The target was a cytoplasmic protein from Acidobacteriota, possibly a single domain of it.

Target sequence: MNQTNETGLDQVKFDSSNLYLEEVITDLRVGTIRRLTPLGADGNRDLGRPMMFFAQAQIMSQMGPLPVSGKIEATTLKEAIEKYPQAVQAGIEALMEEAREMQRQEASKIVMPGAEVTSKILGPR

Starting minibinder: SIAKELLRLVNNGEYDKAFSPEMKDRILKEMSKEEAEILLNAIIQFNPEAREQARDFKEEVEKRSNQ

Predicted structure:
Amino acid sequence: MNQTNETGLDQVKFDSSNLYLEEVITDLRVGTIRRLTPLGADGNRDLGRPMMFFAQAQIMSQMGPLPVSGKIEATTLKEAIEKYPQAVQAGIEALMEEAREMQRQEASKIVMPGAEVTSKILGPR
Amino acid sequence: SIAKELLRLVNNGEYDKAFSPEMKDRILKEMSKEEAEILLNAIIQFNPEAREQARDFKEEVEKRSNQ
């Protein structure tokens, strides 16, 4: 936090050289595709930079909603739609790896490694 | 991986293979309970035609620690 707030909002200056029109496209069922269309400083399409596409979805779980996201390697919306399942699958695999890591950490807490957290040695386990 | 194979079968509509006893046994052996639940929740959510079989298998996964 800035100690002097005379111009404490300088870091929020909008970067006119890195503009994108962001569109959220959904089928109202599986999730969304975020389409980023590059714009020039004049507000028109910047044909010198490629469009970008990102997949967004959620997997409901007993631990609550789990976000899935990832870049879709595509240059058109049609291609992004065709590749959306692959991007979501990769995101699901990442969630599964995170769940495996959480399971390992929970098992470690049950074992209570003695050097890791000295304050927890005070409790019964 | 077994997760990729299951998703491929479901996406191709090969539900009998996806939920065969052999496939279920591999999933129960090779995945943690949490991993299997995430995968099956995704199938339930994204594949309406597989939903009933995936929910049935999810119940099996949730009960597998019972003797």

All structures and binding outcomes here were predicted by computation, and none has been measured.

## Round 1: Ser32Val

Introduced into the starting binder, Ser32Val greatly improved predicted binding. Ser32, in the loop before the binder's third helix, had only grazed the target's Gln103. Valine packed against both Gln103 and Arg100 on the target's helix. These residues have polar tips but greasy stems, which probably suited a branched hydrocarbon better than a small hydroxyl. The variant became the parent sequence.

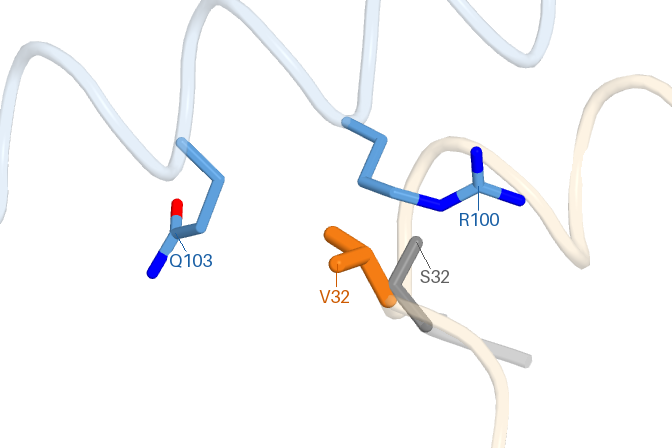
Ser32Val beside the target's Arg100 and Gln103, with the old side chain gray, the new one orange and target residues blue. Throughout, dashed lines are the polar contacts of just the one model drawn; the text goes by what most predictions agree on, which may be fewer bonds.

## Round 2: Leu7Ala

Leu7Ala gave a lower predicted affinity than the parent sequence. Leu7 had reached from the binder's first helix to rest on the target's Gln89, which alanine could scarcely touch. The binder's Ala3 also lost its packing on the target's Met96. Shortening the side chain seemed to loosen this helix's hold, and leucine stayed.

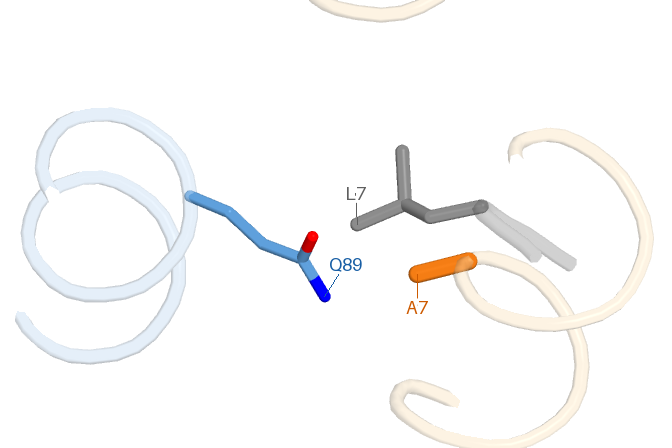
Leu7Ala next to the target's Gln89.

## Round 3: Met31Phe, Glu34Asp, Ala42Leu

Together, Met31Phe, Glu34Asp and Ala42Leu brought a large predicted loss of affinity. In the parent, the loop residue Met31 had brushed the target's Met96, while Glu34 and Ala42 in the third helix lay against the target's Ala99 and Ile92. The variant could not be placed with confidence. Leucine may have been too big for alanine's space, but the rigid ring at 31 or the shorter acid at 34 could also have contributed.

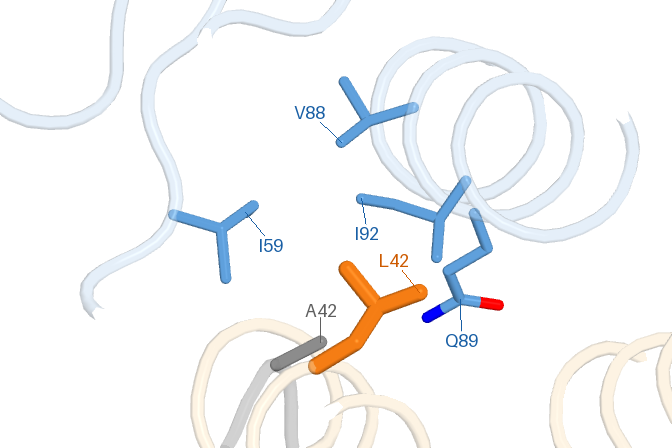
Ala42Leu among the target's Ile59, Val88, Gln89 and Ile92.

## Round 4: Asn41Phe, Phe46Gln

With Asn41Phe and Phe46Gln, the binder was predicted to be far weaker than the parent. Its Asn41 had hydrogen-bonded to the backbone of the target's Met60, and its Phe46 had sat on a hydrophobic patch of target residues Val30, Ile59 and Val88. No reliable binding mode emerged. One edit removed a hydrogen-bonding group and the other put a polar amide against hydrocarbon, so either might have been costly.

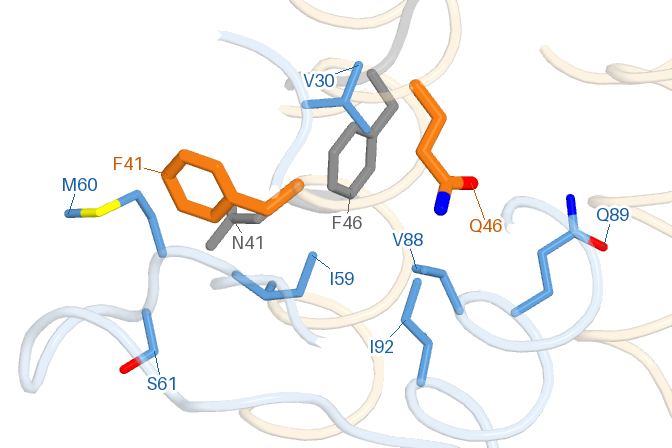
Phe46Gln and Asn41Phe near the target's Val30, Ile59, Met60 and Val88.

## Round 5: Asn41Asp, Gln45Ala

The variant with Asn41Asp and Gln45Ala was judged a better binder in the prediction. Both old side chains had hydrogen-bonded from the third helix to the backbone of a target strand, Asn41 at Met60 and Gln45 at Gln58 and Met60. Those bonds disappeared, and Asp41 and Ala45 both packed on the target's Ile59. Close packing may have been worth more than bonds that water can also supply, though neither edit could be credited alone. Both entered the parent sequence.

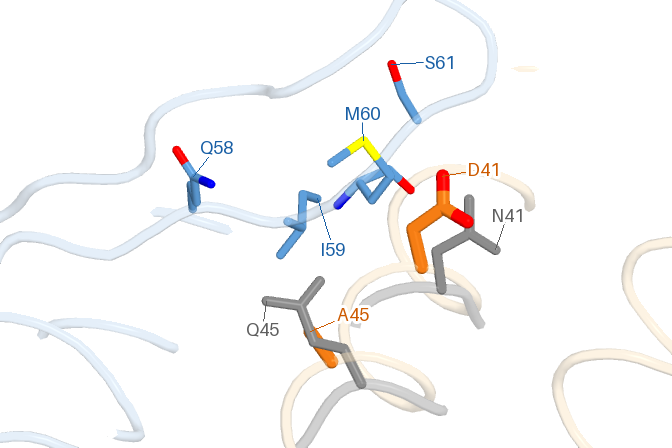
Asn41Asp and Gln45Ala along the target's Gln58, Ile59, Met60 and Ser61.

## Round 6: Lys4Asn, Asp41Lys, Lys58His

Carrying Lys4Asn, Asp41Lys and Lys58His, the binder was expected to attach much less firmly. In the first helix, Asn4 traded lysine's glancing contact with the target's Glu93 for a hydrogen bond to its Gln89. Lys41 gave up aspartate's packing on the target's Ile59 and only skimmed Met60. In the fourth helix, His58 lost lysine's faint contacts with the target's Met60 and Gln62.

The binder's Ala42 and Phe46 gained packing on the target's Ile59 and Ile92, respectively, so the contacts did not readily explain so large a drop. The parent was kept.

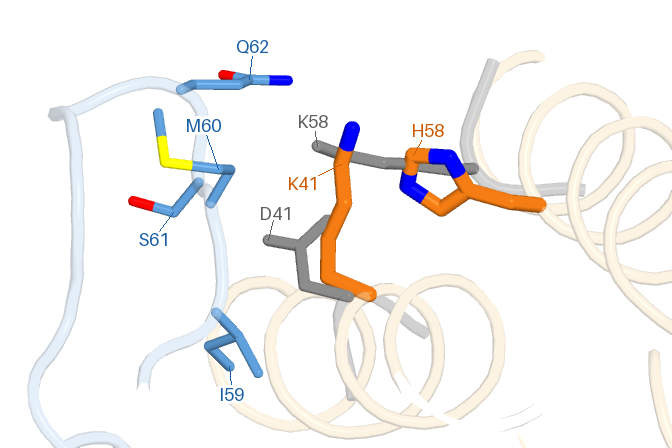
Asp41Lys and Lys58His near the target's Ile59, Met60, Ser61 and Gln62.

## Round 7: Leu7Tyr

Leu7Tyr impaired predicted binding. Tyrosine packed on the target's Gln89 just as leucine had, so the contacts gave no clear reason. Its hydroxyl may have been awkward to accommodate at the interface. Leucine was again retained.

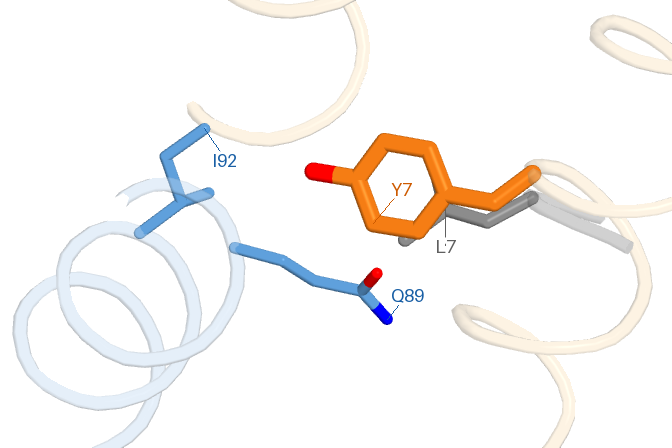
Leu7Tyr beside the target's Gln89 and Ile92.

## Round 8: Glu35Ile

Glu35Ile severely compromised the computed affinity. Glu35, early in the binder's third helix, had done two jobs, packing against the target's Met96 and Arg100 and forming a salt bridge with that arginine. Isoleucine offered hydrocarbon but no charge, and the complex could no longer be modelled confidently. The lost ion pair was the likeliest cause.

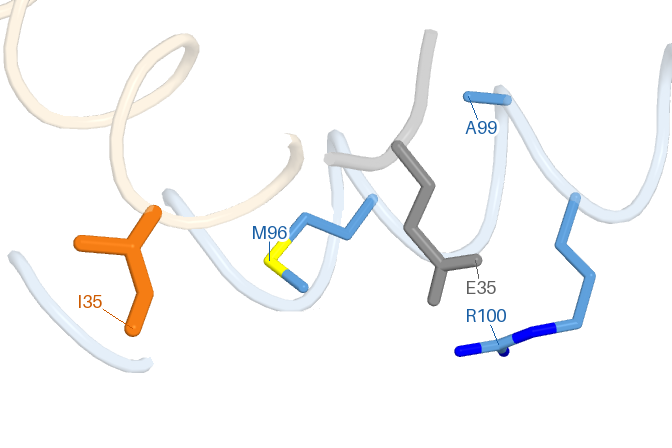
Glu35Ile, overlaid on the parent's pose, with the target's Met96, Ala99 and Arg100.

## Round 9: Met31Lys, Glu35Arg, Ala45Lys

Combining Met31Lys, Glu35Arg and Ala45Lys led to a steep fall in predicted affinity. No dependable pose was found. Arginine at 35 would have faced the target's Arg100 with a like charge, while the lysines brought charge to where Met31 had brushed the target's Met96 and Ala45 had packed on its Ile59. Any of the three could have hurt.

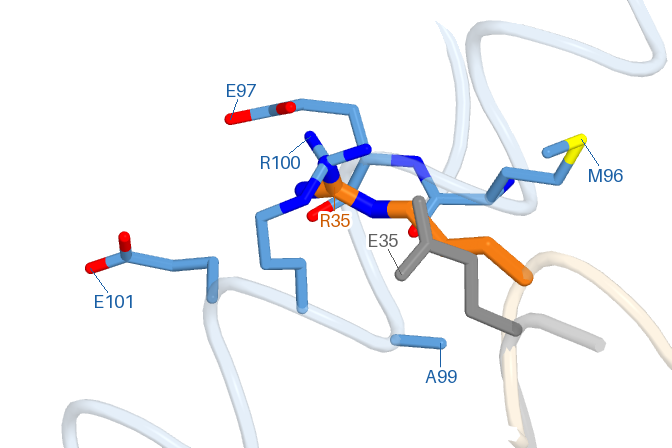
Glu35Arg, overlaid on the parent's pose, near the target's Met96, Glu97, Arg100 and Glu101.

## Round 10: Glu34Asp, Glu35Tyr

The binder with Glu34Asp and Glu35Tyr came out far weaker than the parent in the prediction. Its placement on the target was uncertain. Aspartate kept the charge at 34 but shortened the side chain that had lain on the target's Ala99, and tyrosine removed the acid paired with the target's Arg100. The second change echoed round 8, although the two effects could not be separated here.

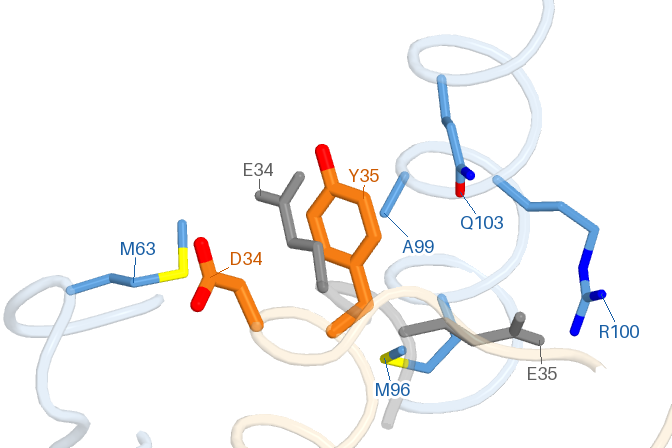
Glu35Tyr and Glu34Asp near the target's Met96, Ala99, Arg100 and Gln103.

## Round 11: Phe46Val

Phe46Val was judged much worse for predicted binding. The binder's Phe46 had spanned the target's Ala57 and Ile59, on the strand, and Val88, on the helix. With valine there was no convincing pose. Since valine is also hydrophobic, this patch apparently needed the ring's reach and breadth too, which fitted the glutamine variant of round 4.

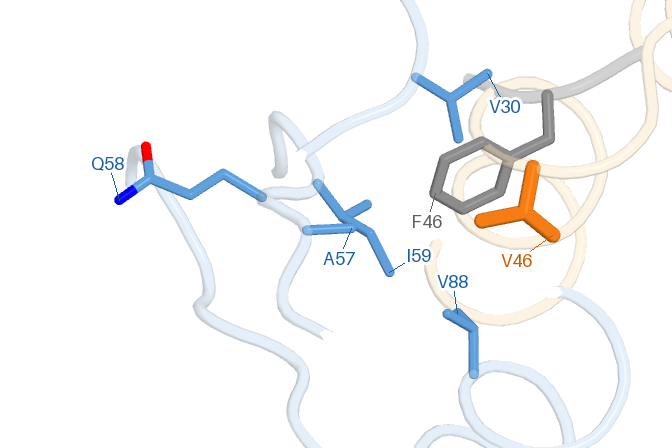
Phe46Val facing the target's Val30, Ala57, Ile59 and Val88.

## Round 12: Lys58Asn

With Lys58Asn, the binder was expected to hold the target less firmly. Its Lys58 had only just reached the target's Met60 and Gln62, and asparagine made no lasting contact. Elsewhere, the binder's Asp41 came off the target's Ile59, while its Ile38 and Phe46 gained packing on the target's Leu66 and Ile92. These mixed changes suggested a small shift in seating without clearly explaining the loss. Lysine stayed.

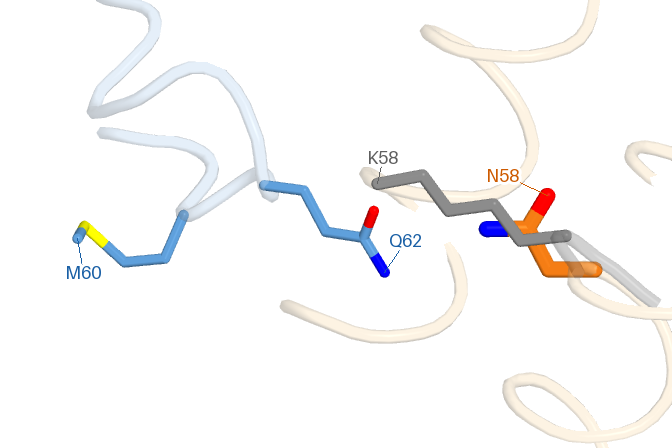
Lys58Asn near the target's Met60 and Gln62.

## Round 13: Leu39Asn, Asp41Glu

Introducing Leu39Asn and Asp41Glu sharply impaired predicted binding. In the third helix, Leu39 had packed on the target's Met96 and Asp41 on its Ile59, but the variant had no trustworthy pose. A polar amide is a poor substitute for leucine against methionine, making it the more obvious suspect, though the longer acid at 41 could not be cleared.

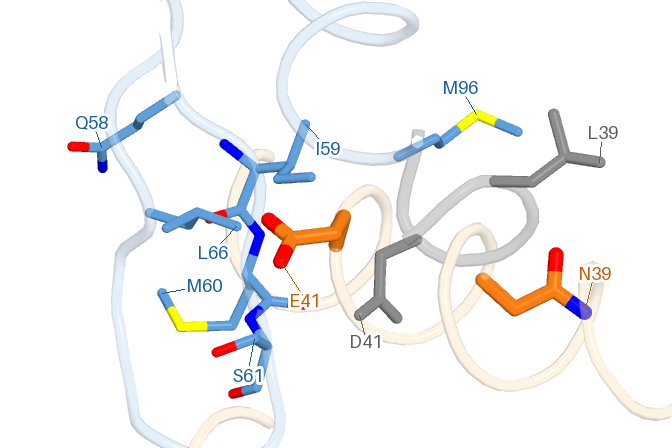
Leu39Asn and Asp41Glu, overlaid on the parent's pose, with the target's Ile59, Met60, Leu66 and Met96.

## Round 14: Val32Tyr

Val32Tyr left the predicted affinity about where it was. Tyrosine packed on the same target residues as valine, Arg100 and Gln103. This loop position seemed to reward a surface that could lie along their side chains, with room for extra bulk but no benefit from it. The parent kept valine.

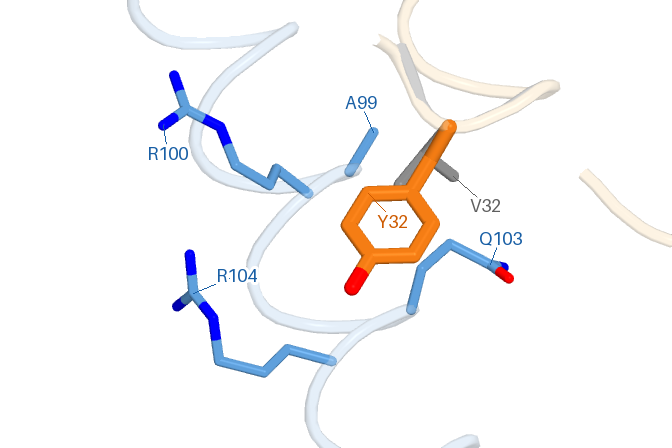
Val32Tyr beside the target's Ala99, Arg100, Gln103 and Arg104.

## Round 15: Leu39Pro, Asp41Lys

Leu39Pro with Asp41Lys produced a large loss in computed affinity. The model could not settle on a binding mode. Proline removed the leucine that had packed on the target's Met96 and, lacking a backbone NH, may have distorted the third helix. Lysine reversed the charge beside the target's Ile59, as in round 6, but again it was not tested alone.

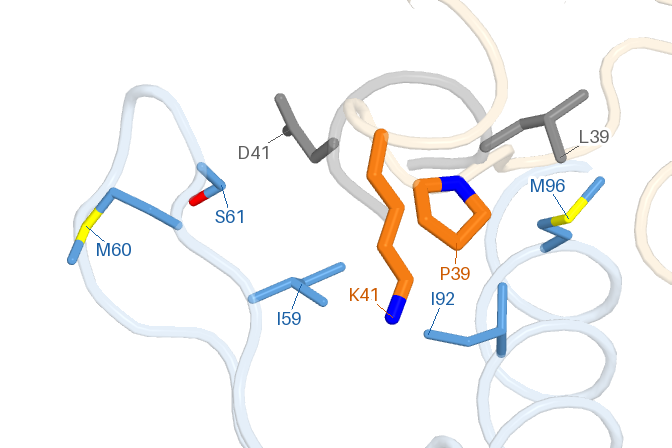
Asp41Lys and Leu39Pro, overlaid on the parent's pose, with the target's Ile59, Met60, Ile92 and Met96.

## Round 16: Ala42Arg

The binder with Ala42Arg was predicted to be much weaker than the parent. Ala42 had pressed its methyl group against the target's Ile92, and the arginine variant could not be docked with confidence. A long, charged side chain probably had neither room nor a suitable partner there. Together with the leucine variant of round 3, this pointed to a site for a small residue.

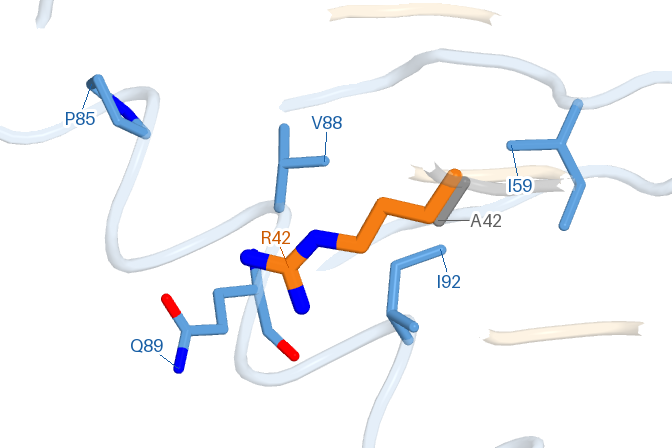
Ala42Arg, overlaid on the parent's pose, among the target's Ile59, Val88, Gln89 and Ile92.

## Round 17: Glu35Tyr

On its own, Glu35Tyr was judged far worse for predicted binding. No reliable pose remained, so this edit could have accounted for round 10 without Glu34Asp. A tyrosine ring can stack on arginine, but it apparently could not replace glutamate's salt bridge to the target's Arg100 and its fit against Met96.

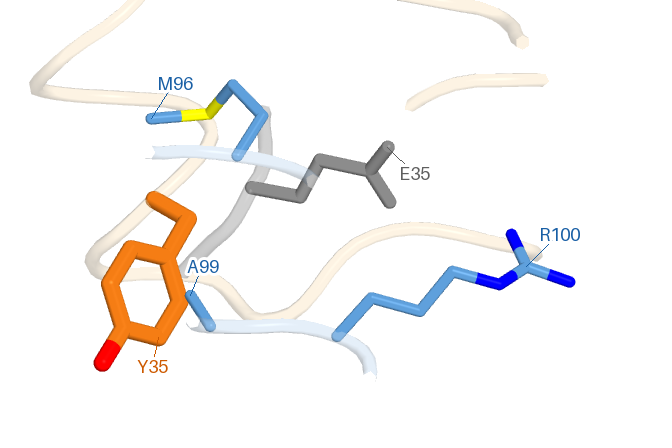
Glu35Tyr beside the target's Met96, Ala99 and Arg100.

## Round 18: Ala3Arg, Glu34Arg, Glu35Ala

Carrying Ala3Arg, Glu34Arg and Glu35Ala, the binder was expected to attach far less firmly. Its position on the target was again unresolved. Arginines replaced Ala3, which had grazed the target's Met96, and Glu34, which had packed on its Ala99, while Ala35 could not pair with the target's Arg100. Losing that bridge may have been enough, leaving the arginines' own effects unknown.

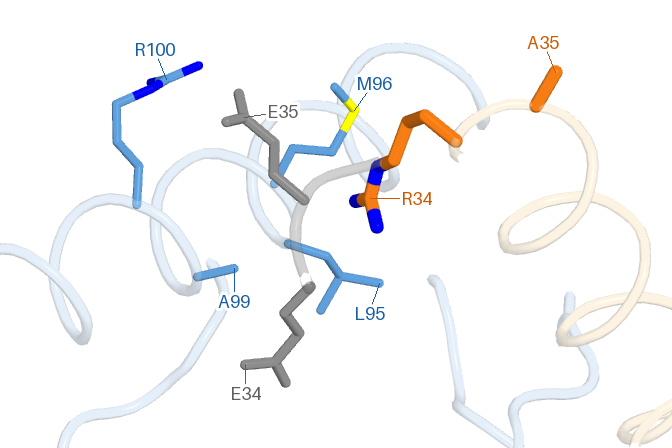
Glu34Arg and Glu35Ala, overlaid on the parent's pose, with the target's Leu95, Met96, Ala99 and Arg100.

## Round 19: Leu7Phe, Ala45Thr, Glu62Ile

Introduced together, Leu7Phe, Ala45Thr and Glu62Ile improved predicted binding. Phe7 kept leucine's contact with the target's Gln89 and also reached Ile92, which tyrosine had not done. Thr45 stayed on the target's Ile59 and added a hydrogen bond to the Met60 backbone, combining the kinds of contact that alanine and glutamine had made. In the fourth helix, Ile62 gave up glutamate's hydrogen bond to the target's Gln62 and found no steady partner.

Elsewhere, the binder's Lys4 formed a salt bridge with the target's Glu93, and its Asp41 moved from the target's Ile59 to Ser61. The binder's Ala42 gained packing on Ile59 as its Phe46 lost it. Positions 7 and 45 offered the most plausible explanation, but no edit was isolated. All three were carried forward.

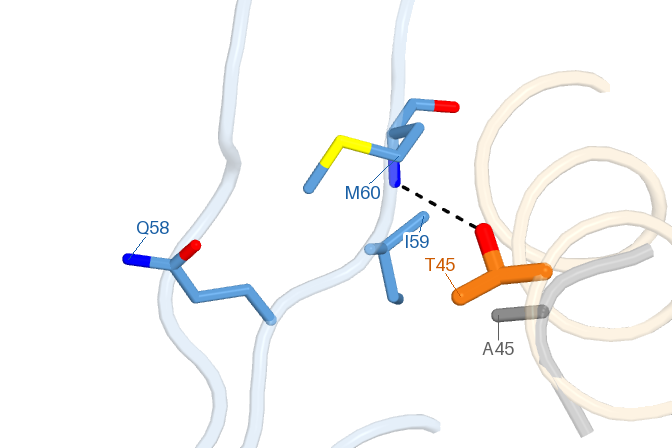
Ala45Thr against the target's Gln58, Ile59 and Met60.

## What the predictions favored

The best design overall came from round 19 and differed from the start by Leu7Phe, Ser32Val, Asn41Asp, Gln45Thr and Glu62Ile. Its interface was modelled confidently, and its predicted binding was far better than that of the starting binder.

Final sequence: SIAKELFRLVNNGEYDKAFSPEMKDRILKEMVKEEAEILLDAIITFNPEAREQARDFKEEVIKRSNQ

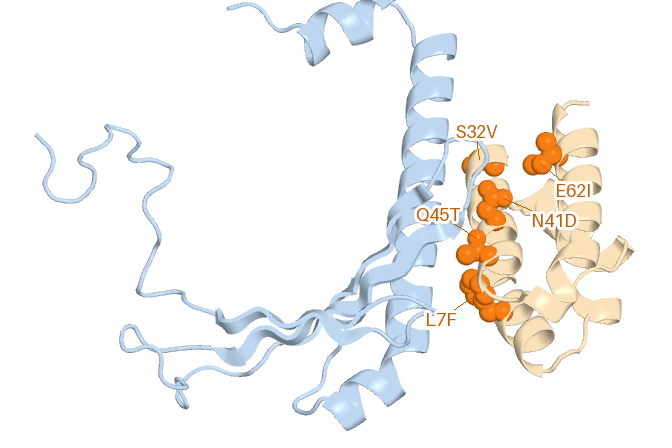
The final complex, with the target pale blue, the binder pale orange and side chains that differ from the start as orange spheres.

The predictions favored a binder whose third helix lay against both the target's helix, from Val88 to Gln103, and its strand around Ile59. That binder helix needed glutamate at 35 to pair with the target's Arg100, a small residue at 42 against Ile59 and Ile92, and a broad hydrophobic ring at 46 over Ala57, Val88 and Ile92. The binder's Ile38 and Leu39 supplied hydrophobic packing around the target's Met96, although neither was tested alone. Along the strand, the better designs had aspartate at 41 and a compact residue at 45, where threonine could both pack and hydrogen-bond.

Around this core, the models preferred valine or tyrosine to serine at 32, against the target's Gln103 and Arg100. Position 7 did best in designs with leucine or phenylalanine on the target's Gln89, and lysine was preferred to asparagine at binder position 58.

The predictions argued against removing the acid at 35, shrinking the ring at 46, putting a long charged residue at 42, or using alanine or tyrosine at 7. With less certainty, since the edits came in combinations, they also disfavored asparagine or proline at 39 and lysine at 41 or 45.